# Minibinder mutations against peptidoglycan-associated lipoprotein

The target was peptidoglycan-associated lipoprotein from Alphaproteobacteria.

Target sequence: MNLIRPLAFGLMALGLAACSTNTPETTSVAPAPQSLDPSSVAYFNAEVGDRVFFGTDRSTLDVEAQSTLRRQAAWLLDNPTRTAVIEGHADERGTREYNLALGARRASAVRNFLVAEGVPAGRLSSVTFGKERPEALCSAESCWSLNRRGVTVMTDGPTS

Starting binder sequence: SALEKLSEAYNRLGKAYFSDYLYFKKKGDPKMAAIAFQMWFKAMDAKDAVDDRIEYLKQKGLMQ

Here is the predicted structure of the unmutated complex.
């Protein structure tokens, strides 16, 4: 039934790749300052920036967030076949349902900004994970600040 | 500051509307739940506007 969560078993199987490398691997050996293809998702994540951050209980985009989102919009316009999902996230404080709604507001703020910068609305969707997918797992501001985020995730399928 | 107190007031108002949303959602009253959710959204919009003003004043050195 739903006892086998696909996410959990998939992560378990792939998590073991971190135990030891069976062979000398070519894992990004040093993120050598090599030229990434500017149209790639790797370039987007590394050079454009895939995420913005929020203050406690806020969904306001500060100046740094707006700068990042302008770069995201420019990249999306230069790469017109890409689609993305905007994920909204919260830190652990508060109820699950409130944080789902707060994440929805954060995702909406990011999506609306990108549309205002010219990205066609049909290329963007949004989802909220509330506090269910933390980036960092401690009960301190150093973790909470990393969790209060909006993440632009490229969708690679034909619908994406 | 007075703006910071206003931001907190809108935050408390938003929490109250969110509590109403949960109440009506549990009661199976989708019309009242939608109204409460919309009021929560408006209260949080007001809070965000105040917080934007606070951030602007701090960036201009007009607020601590």

All structures and binding outcomes here were predicted by computation, and none was measured in an assay.

## The target helix from Glu97 to Arg105

Step 1 made F18M in the starting design, the initial reference. Phe18, on the binder's first helix, lay against the target's Glu97, Tyr98 and Ala101. Predicted affinity fell. The variant could not be placed reliably on the target, perhaps because flexible methionine was a poor substitute for a broad, rigid ring.

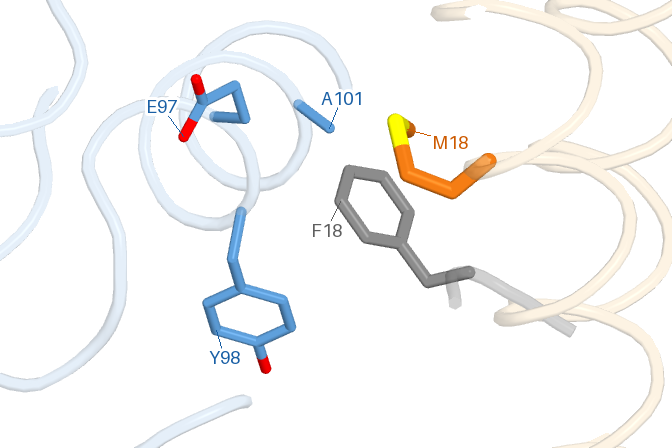
F18M beside the target's Glu97, Tyr98 and Ala101, with the old side chain gray, the new one orange and target residues blue. Here and below, any dashes link polar atoms that lie close in one sampled model; the text follows the consensus of the predictions, so the two can differ.

Step 2 paired K25L on the first helix with D45H on the second. Lys25 had formed a salt bridge with the target's Glu97, and Asp45 with its Arg105. Predicted affinity fell sharply, and no dependable binding mode emerged. Both mutations removed a complementary charge, a plausible cause, though their effects could not be separated.

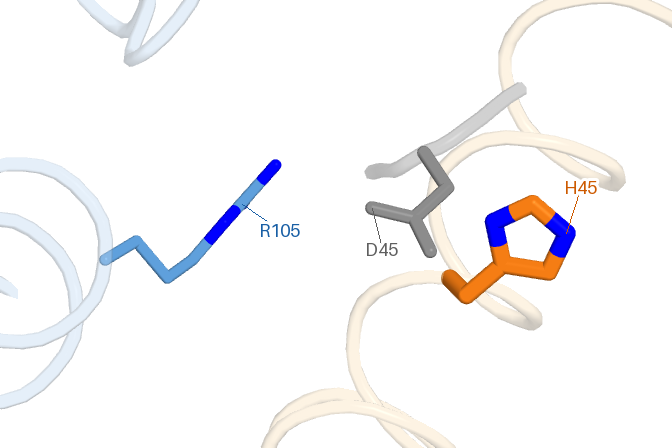
D45H near the target's Arg105.

## The Asp57 loop and nearby Arg105

Step 3 combined L22A, K47A and E55K. Leu22 had rested against the target's Glu97, Lys47 had grazed its Asp57 and Arg58, and Glu55 had made a salt bridge with Arg58. The result was a fall in predicted affinity, with the binder's placement uncertain. Lost packing or a positive charge facing Arg58 could each have contributed.

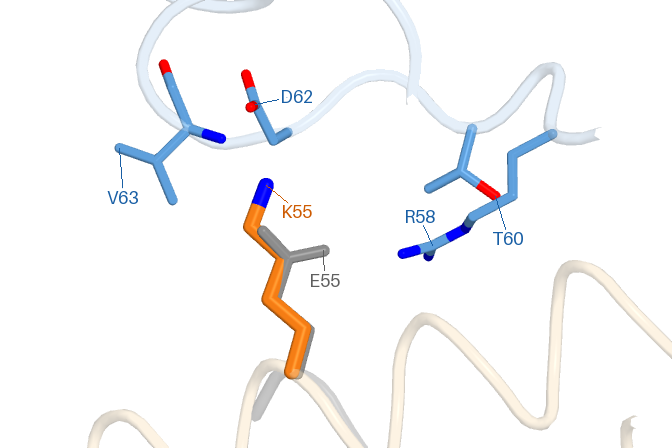
E55K, overlaid on the earlier design's pose, with the target's Arg58, Thr60, Asp62 and Val63.

Step 4 tried K47R and E55T, again replacing the lysine at the edge of the target's loop and the glutamate paired with its Arg58. Predicted affinity rose, and this variant became the reference. Arg47 formed a salt bridge with the target's Asp57 and a hydrogen bond to that residue's backbone, while Thr55 kept no consistent contact. Arginine's reach and extra hydrogen-bond donors may have outweighed its closeness to the target's positive Arg105, although neither mutation was tested alone.

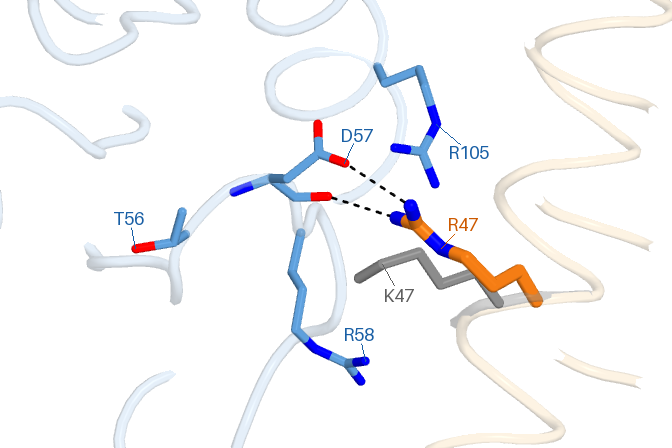
K47R among the target's Thr56, Asp57, Arg58 and Arg105.

In step 5, F41E replaced a second-helix ring that lay against the target's Arg105 and Ser108. Predicted affinity rose, so the mutation was kept. Glu41 only brushed Arg105, but contacts shifted elsewhere. The binder's Glu8 and Lys15 gained salt bridges with the target's Arg58 and Asp57, respectively, and its Tyr21 met the target's Glu97. Meanwhile Arg47 lost its salt bridge, and Phe37 and Asp48 lost packing against the target's Ala101 and Arg58. Removing the ring may have let the binder settle differently.

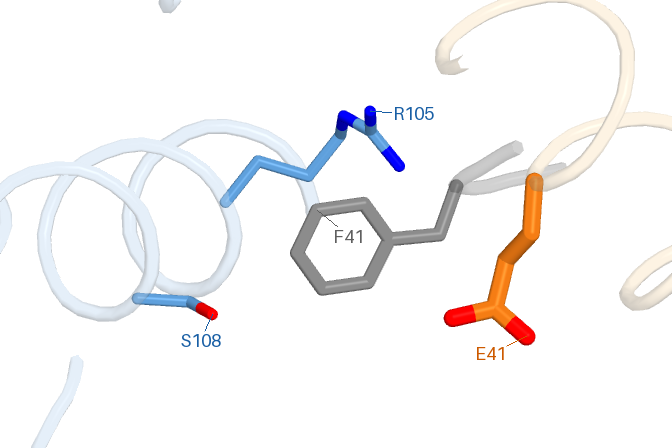
F41E next to the target's Arg105 and Ser108.

Step 6 brought together N11S, F18Q and F37Y. Asn11 had hydrogen-bonded to the target's Asp57, Phe18 had covered its Glu97, Tyr98 and Ala101, and Phe37 had only skimmed Ala101. A large fall in predicted affinity followed, without a trustworthy model of the complex. Given step 1, losing the Phe18 ring was a likely contributor, but the shorter serine might also have missed Asp57.

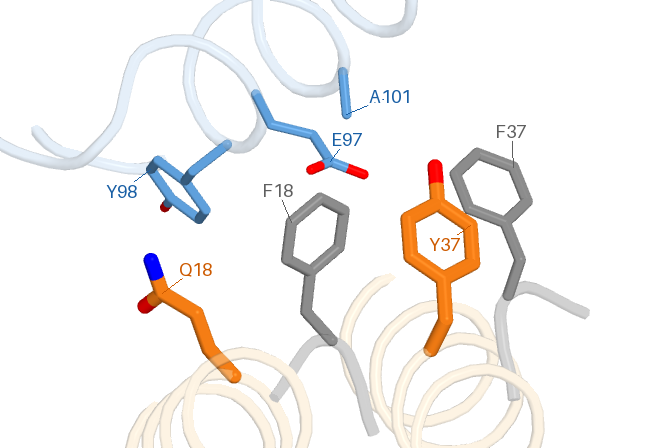
F18Q and F37Y with the target's Glu97, Tyr98 and Ala101.

Step 7 introduced D52E, R53Q and T55E toward the end of the second helix. Asp52 had been in marginal contact with the target's Thr60, and Thr55 with its Val63 and Gln66; Arg53 had no regular partner. Predicted affinity rose, and all three entered the reference. Glu55 now lay against the target's Asp62 and Val63 and hydrogen-bonded to the Val63 backbone, while Glu52 and Gln53 added no contacts. The binder's Asp51 gained a hydrogen bond to the target's Thr60 as Asp48 lost packing there. A closer fit along the loop may explain the gain.

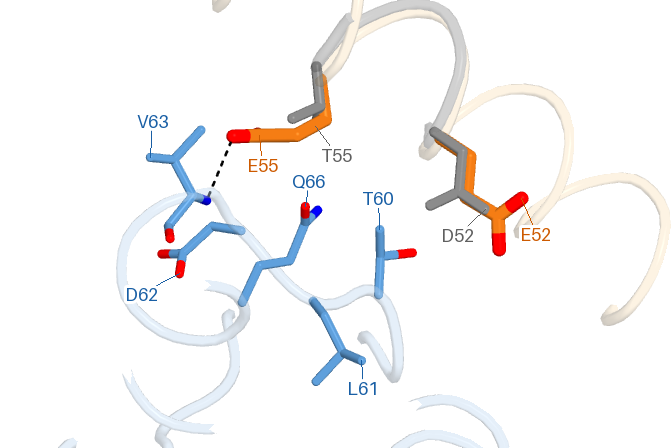
T55E and D52E along the target's Thr60, Leu61, Asp62, Val63 and Gln66.

## The margins of the interface

Step 8 made E41Y, at the glutamate that brushed the target's Arg105. Predicted affinity fell steeply. Tyr41 did lie against Arg105, as the original phenylalanine had, so closer contact did not mean better predicted binding. Together with step 5, this suggested that a bulky ring suited the position poorly.

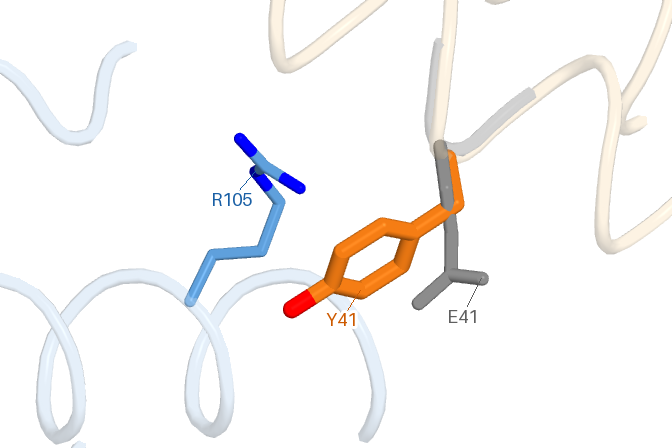
E41Y beside the target's Arg105.

Step 9 made R12K, G14A and D20E, all at first-helix positions without lasting target contacts. Predicted affinity fell. The new side chains also stayed clear of the target, but the binder's Asn11 lost its hydrogen bond to the target's Asp57. A small shift of the helix was possible, though the contacts did not reveal which mutation was responsible.

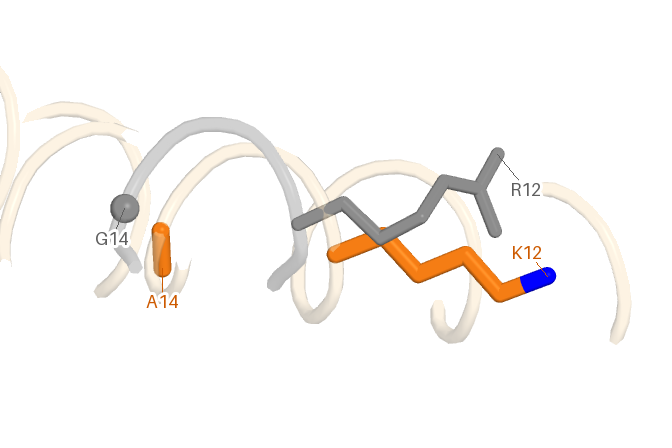
R12K and G14A, with no target residue near enough to be drawn.

## The second helix, from the target's Ala101 to its Thr60

Step 10 combined D20E, W40Y and E55I. Asp20 had no stable partner, Trp40 lay against the target's Ala101 and Arg105, and Glu55 met its Asp62 and Val63, including the backbone hydrogen bond. Predicted affinity rose, making this the new reference. Tyr40 kept only the Ala101 contact, Ile55 settled against the target's Thr60, and Glu20 remained out of contact. The binder's Lys15 also gained packing against the target's Tyr98. The smaller ring and nonpolar isoleucine may have improved the fit, but the credit belonged to the set.

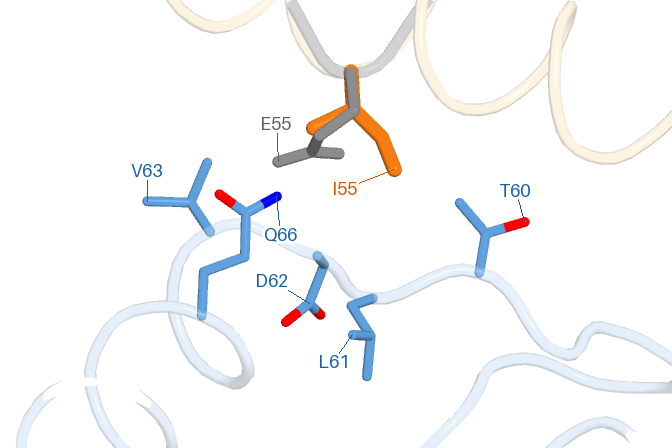
E55I with the target's Thr60, Leu61, Asp62, Val63 and Gln66.

In step 11, the mutations were D51F and E52L. Asp51 had formed a salt bridge with the target's Arg58 and nestled against its Thr60 with a hydrogen bond, whereas Glu52 only grazed Thr60. Predicted affinity fell a long way, leaving the binding mode unresolved. Phenylalanine could make neither of Asp51's polar bonds, which was the likelier cause.

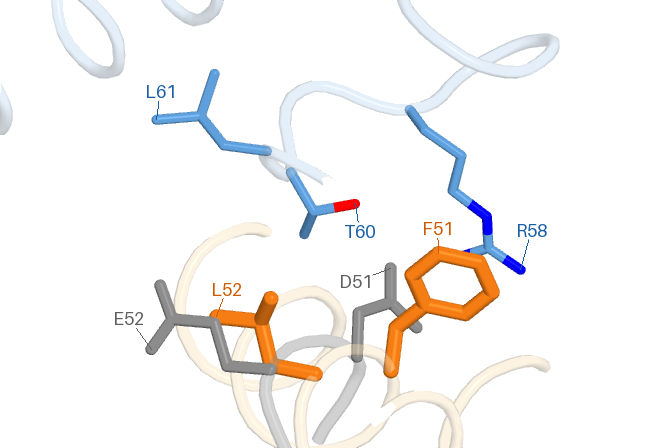
D51F and E52L facing the target's Arg58, Thr60 and Leu61.

Step 12 applied S7Q, M44F and D48P. Ser7 had lightly touched the target's Arg58, and Met44 had rested against its Arg105. Asp48 had linked the target's loop and helix, hydrogen-bonding to Ser59 and Thr60 and pairing with Arg105. Predicted affinity fell heavily, and no reliable complex was obtained. Proline removed those polar groups and probably distorted the binder's helix, though the bulkier Phe44 could also have interfered.

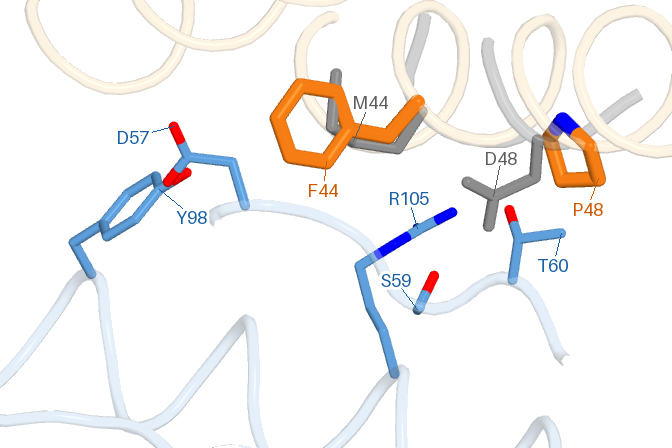
D48P and M44F with the target's Asp57, Ser59, Thr60, Tyr98 and Arg105.

## Around the target's Arg105 and Tyr98

Step 13 paired E41D with E52R, at glutamates in slight contact with the target's Arg105 and Thr60, respectively. Predicted affinity held about level, and the reference stood. Asp41 formed a salt bridge with Arg105, while Arg52 still only skimmed Thr60. The bridge brought no net gain, perhaps because the binder's Asp45 and Asp48 already paired with that arginine, or because the two mutations offset each other.

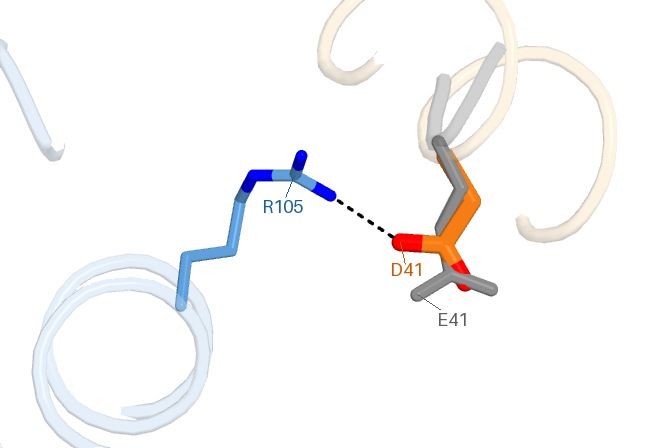
E41D near the target's Arg105.

Step 14 combined F18Q, M44P and E52K. Phe18 had spanned the target's Glu97, Tyr98 and Ala101, Met44 had lain along its Arg105, and Glu52 had grazed its Thr60. There was a large fall in predicted affinity, and the binder could not be positioned with confidence. Since a positive residue at 52 had been tolerated in step 13, the lost ring and the mid-helix proline were the stronger suspects.

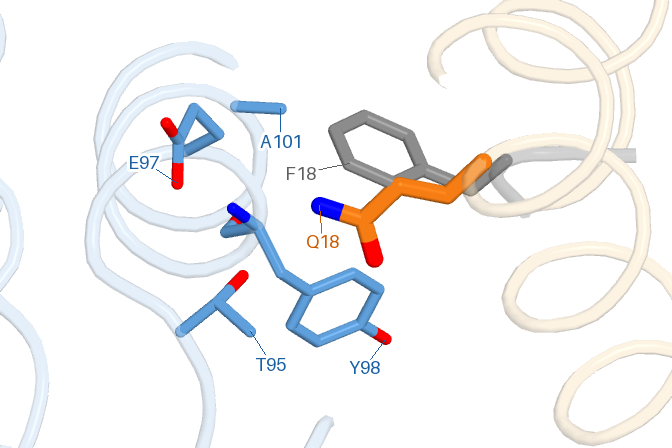
F18Q, overlaid on the earlier design's pose, with the target's Thr95, Glu97, Tyr98 and Ala101.

Step 15 tested E41Q alone, removing the charge at the fringe of the target's Arg105. Predicted affinity was essentially unchanged, and Glu41 was retained. Gln41 hydrogen-bonded to Arg105. A negative charge therefore seemed unnecessary here: glutamate, aspartate and glutamine all appeared acceptable, unlike the aromatic residues.

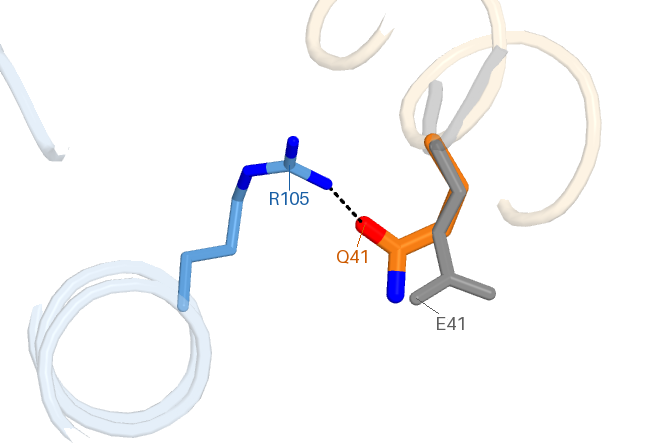
E41Q next to the target's Arg105.

In step 16, M44R replaced the methionine lying along the target's Arg105. Predicted affinity fell sharply. Arg44 still lay against Arg105, putting like charges together. The binder's Asp45 lost its salt bridge there, and its Phe18 and Tyr40 lost contact with the target's Ala101. New packing, of the binder's Asn11 and Lys15 against the target's Asp57 and of its Leu22 against the target's Thr95, did not compensate. Repulsion probably displaced the binder.

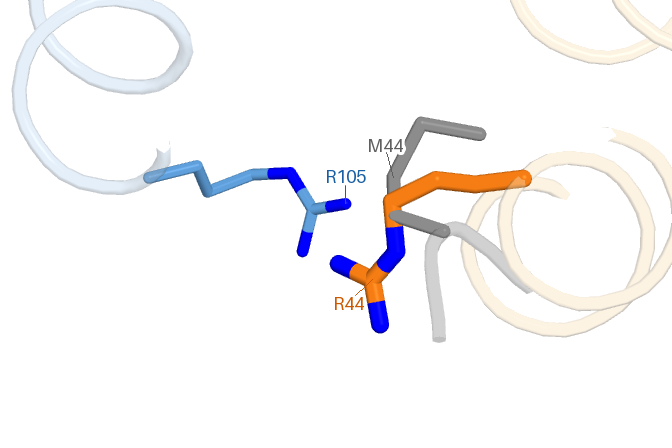
M44R against the target's Arg105.

Step 17 made F18L, at the ring covering the target's Glu97, Tyr98 and Ala101. Predicted affinity fell by a wide margin. Leu18 kept Tyr98 and Ala101 but no longer reached Glu97, while the binder's Tyr40 gained contact with the target's Arg105. As with methionine, hydrophobicity alone seemed insufficient, pointing to the size and flat shape of the ring.

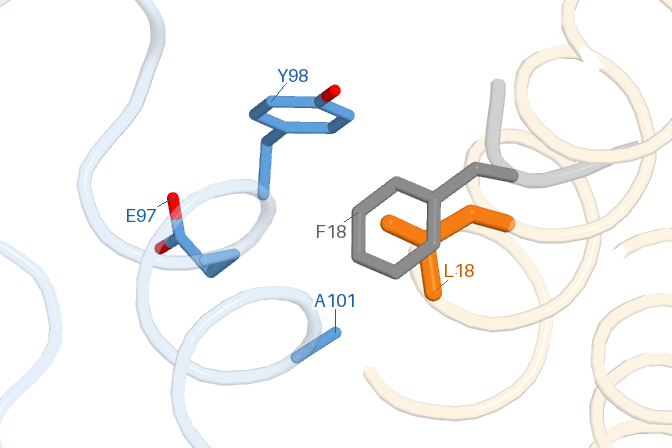
F18L with the target's Glu97, Tyr98 and Ala101.

## The target's Arg58, Asp57 and Ala101

Step 18 paired E8Q with Y40A. Glu8 had formed a salt bridge with the target's Arg58, and Tyr40 had rested against its Ala101. Predicted affinity fell. Gln8 only brushed Arg58 and Ala40 had no persistent contact, although the binder's Lys15 gained packing against the target's Asp57. Either the missing charge or the missing bulk could have accounted for the loss.

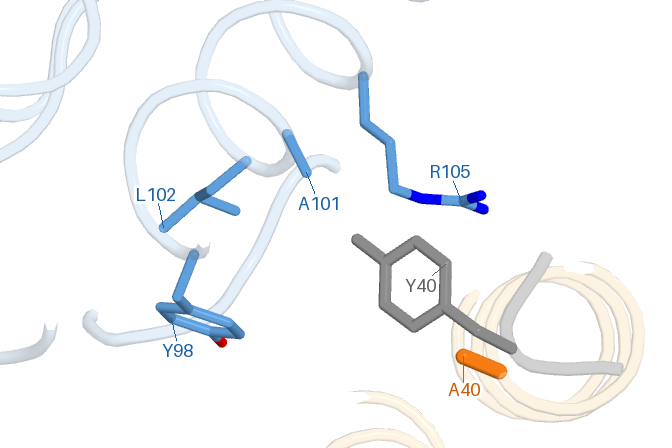
Y40A opposite the target's Tyr98, Ala101, Leu102 and Arg105.

Step 19 made N11Q. Asn11 had hydrogen-bonded to the target's Asp57 and Arg58 and lain against the latter. Predicted affinity stayed about the same, so the reference kept asparagine. Gln11 preserved the hydrogen bonds but not the packing, suggesting that the amide mattered more than side-chain length.

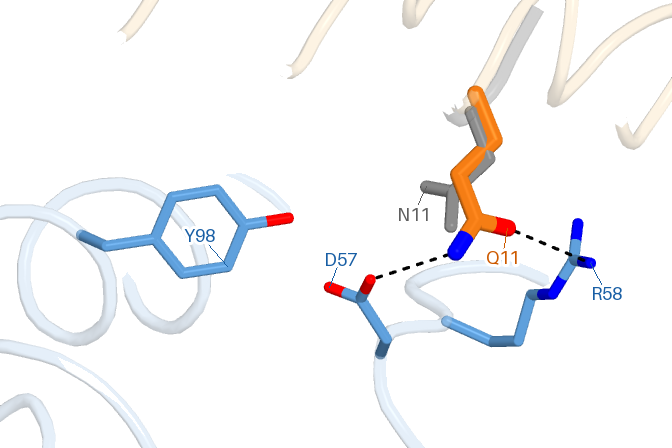
N11Q with the target's Asp57, Arg58 and Tyr98.

## The whole interface

The best design was the reference from step 10. It differed from the start by D20E, W40Y, F41E, K47R, D52E, R53Q and E55I, had a confidently modelled interface, and was far higher in predicted affinity.

Final binder sequence: SALEKLSEAYNRLGKAYFSEYLYFKKKGDPKMAAIAFQMYEKAMDARDAVDEQIIYLKQKGLMQ

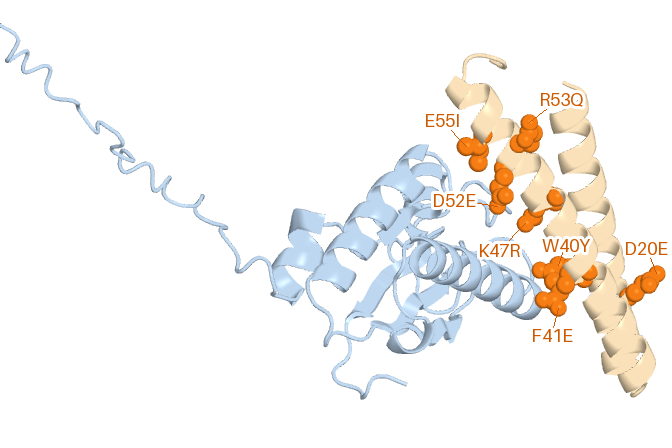
The final complex, with the target pale blue, the binder pale orange and side chains that differ from the start as orange spheres.

Against the target's helix, the predictions favored phenylalanine at binder position 18, spanning Glu97, Tyr98 and Ala101. The binder's Leu22 and Tyr40 supplied flanking contacts with Glu97 and Ala101, respectively. For the target's Arg105, the favored arrangement was uncharged Met44 alongside it, acidic Asp45 and Asp48 as salt-bridge partners, and a polar, non-aromatic residue at binder position 41.

The target's loop was best served by a polar network. Its Arg58 paired with the binder's Glu8 and Asp51, its Asp57 paired with Lys15, and both hydrogen-bonded to an amide at binder position 11. The binder's Arg47 bonded to the target's Asp57 backbone and Ser59, Asp48 to Ser59 and Thr60, and Asp51 to Thr60. At the far end, the binder's Ile55 and Gln59 rested against the target's Thr60 and Val63. Many of these roles rested on modelled contacts or grouped mutations, and were less certain than the single-mutation results.

Those single mutations argued against replacing the binder's Phe18 with an aliphatic residue, placing a ring at 41, or placing arginine at 44. With less certainty, the predictions also disfavored prolines within the second helix and the removal of the acids at 45, 48 and 51.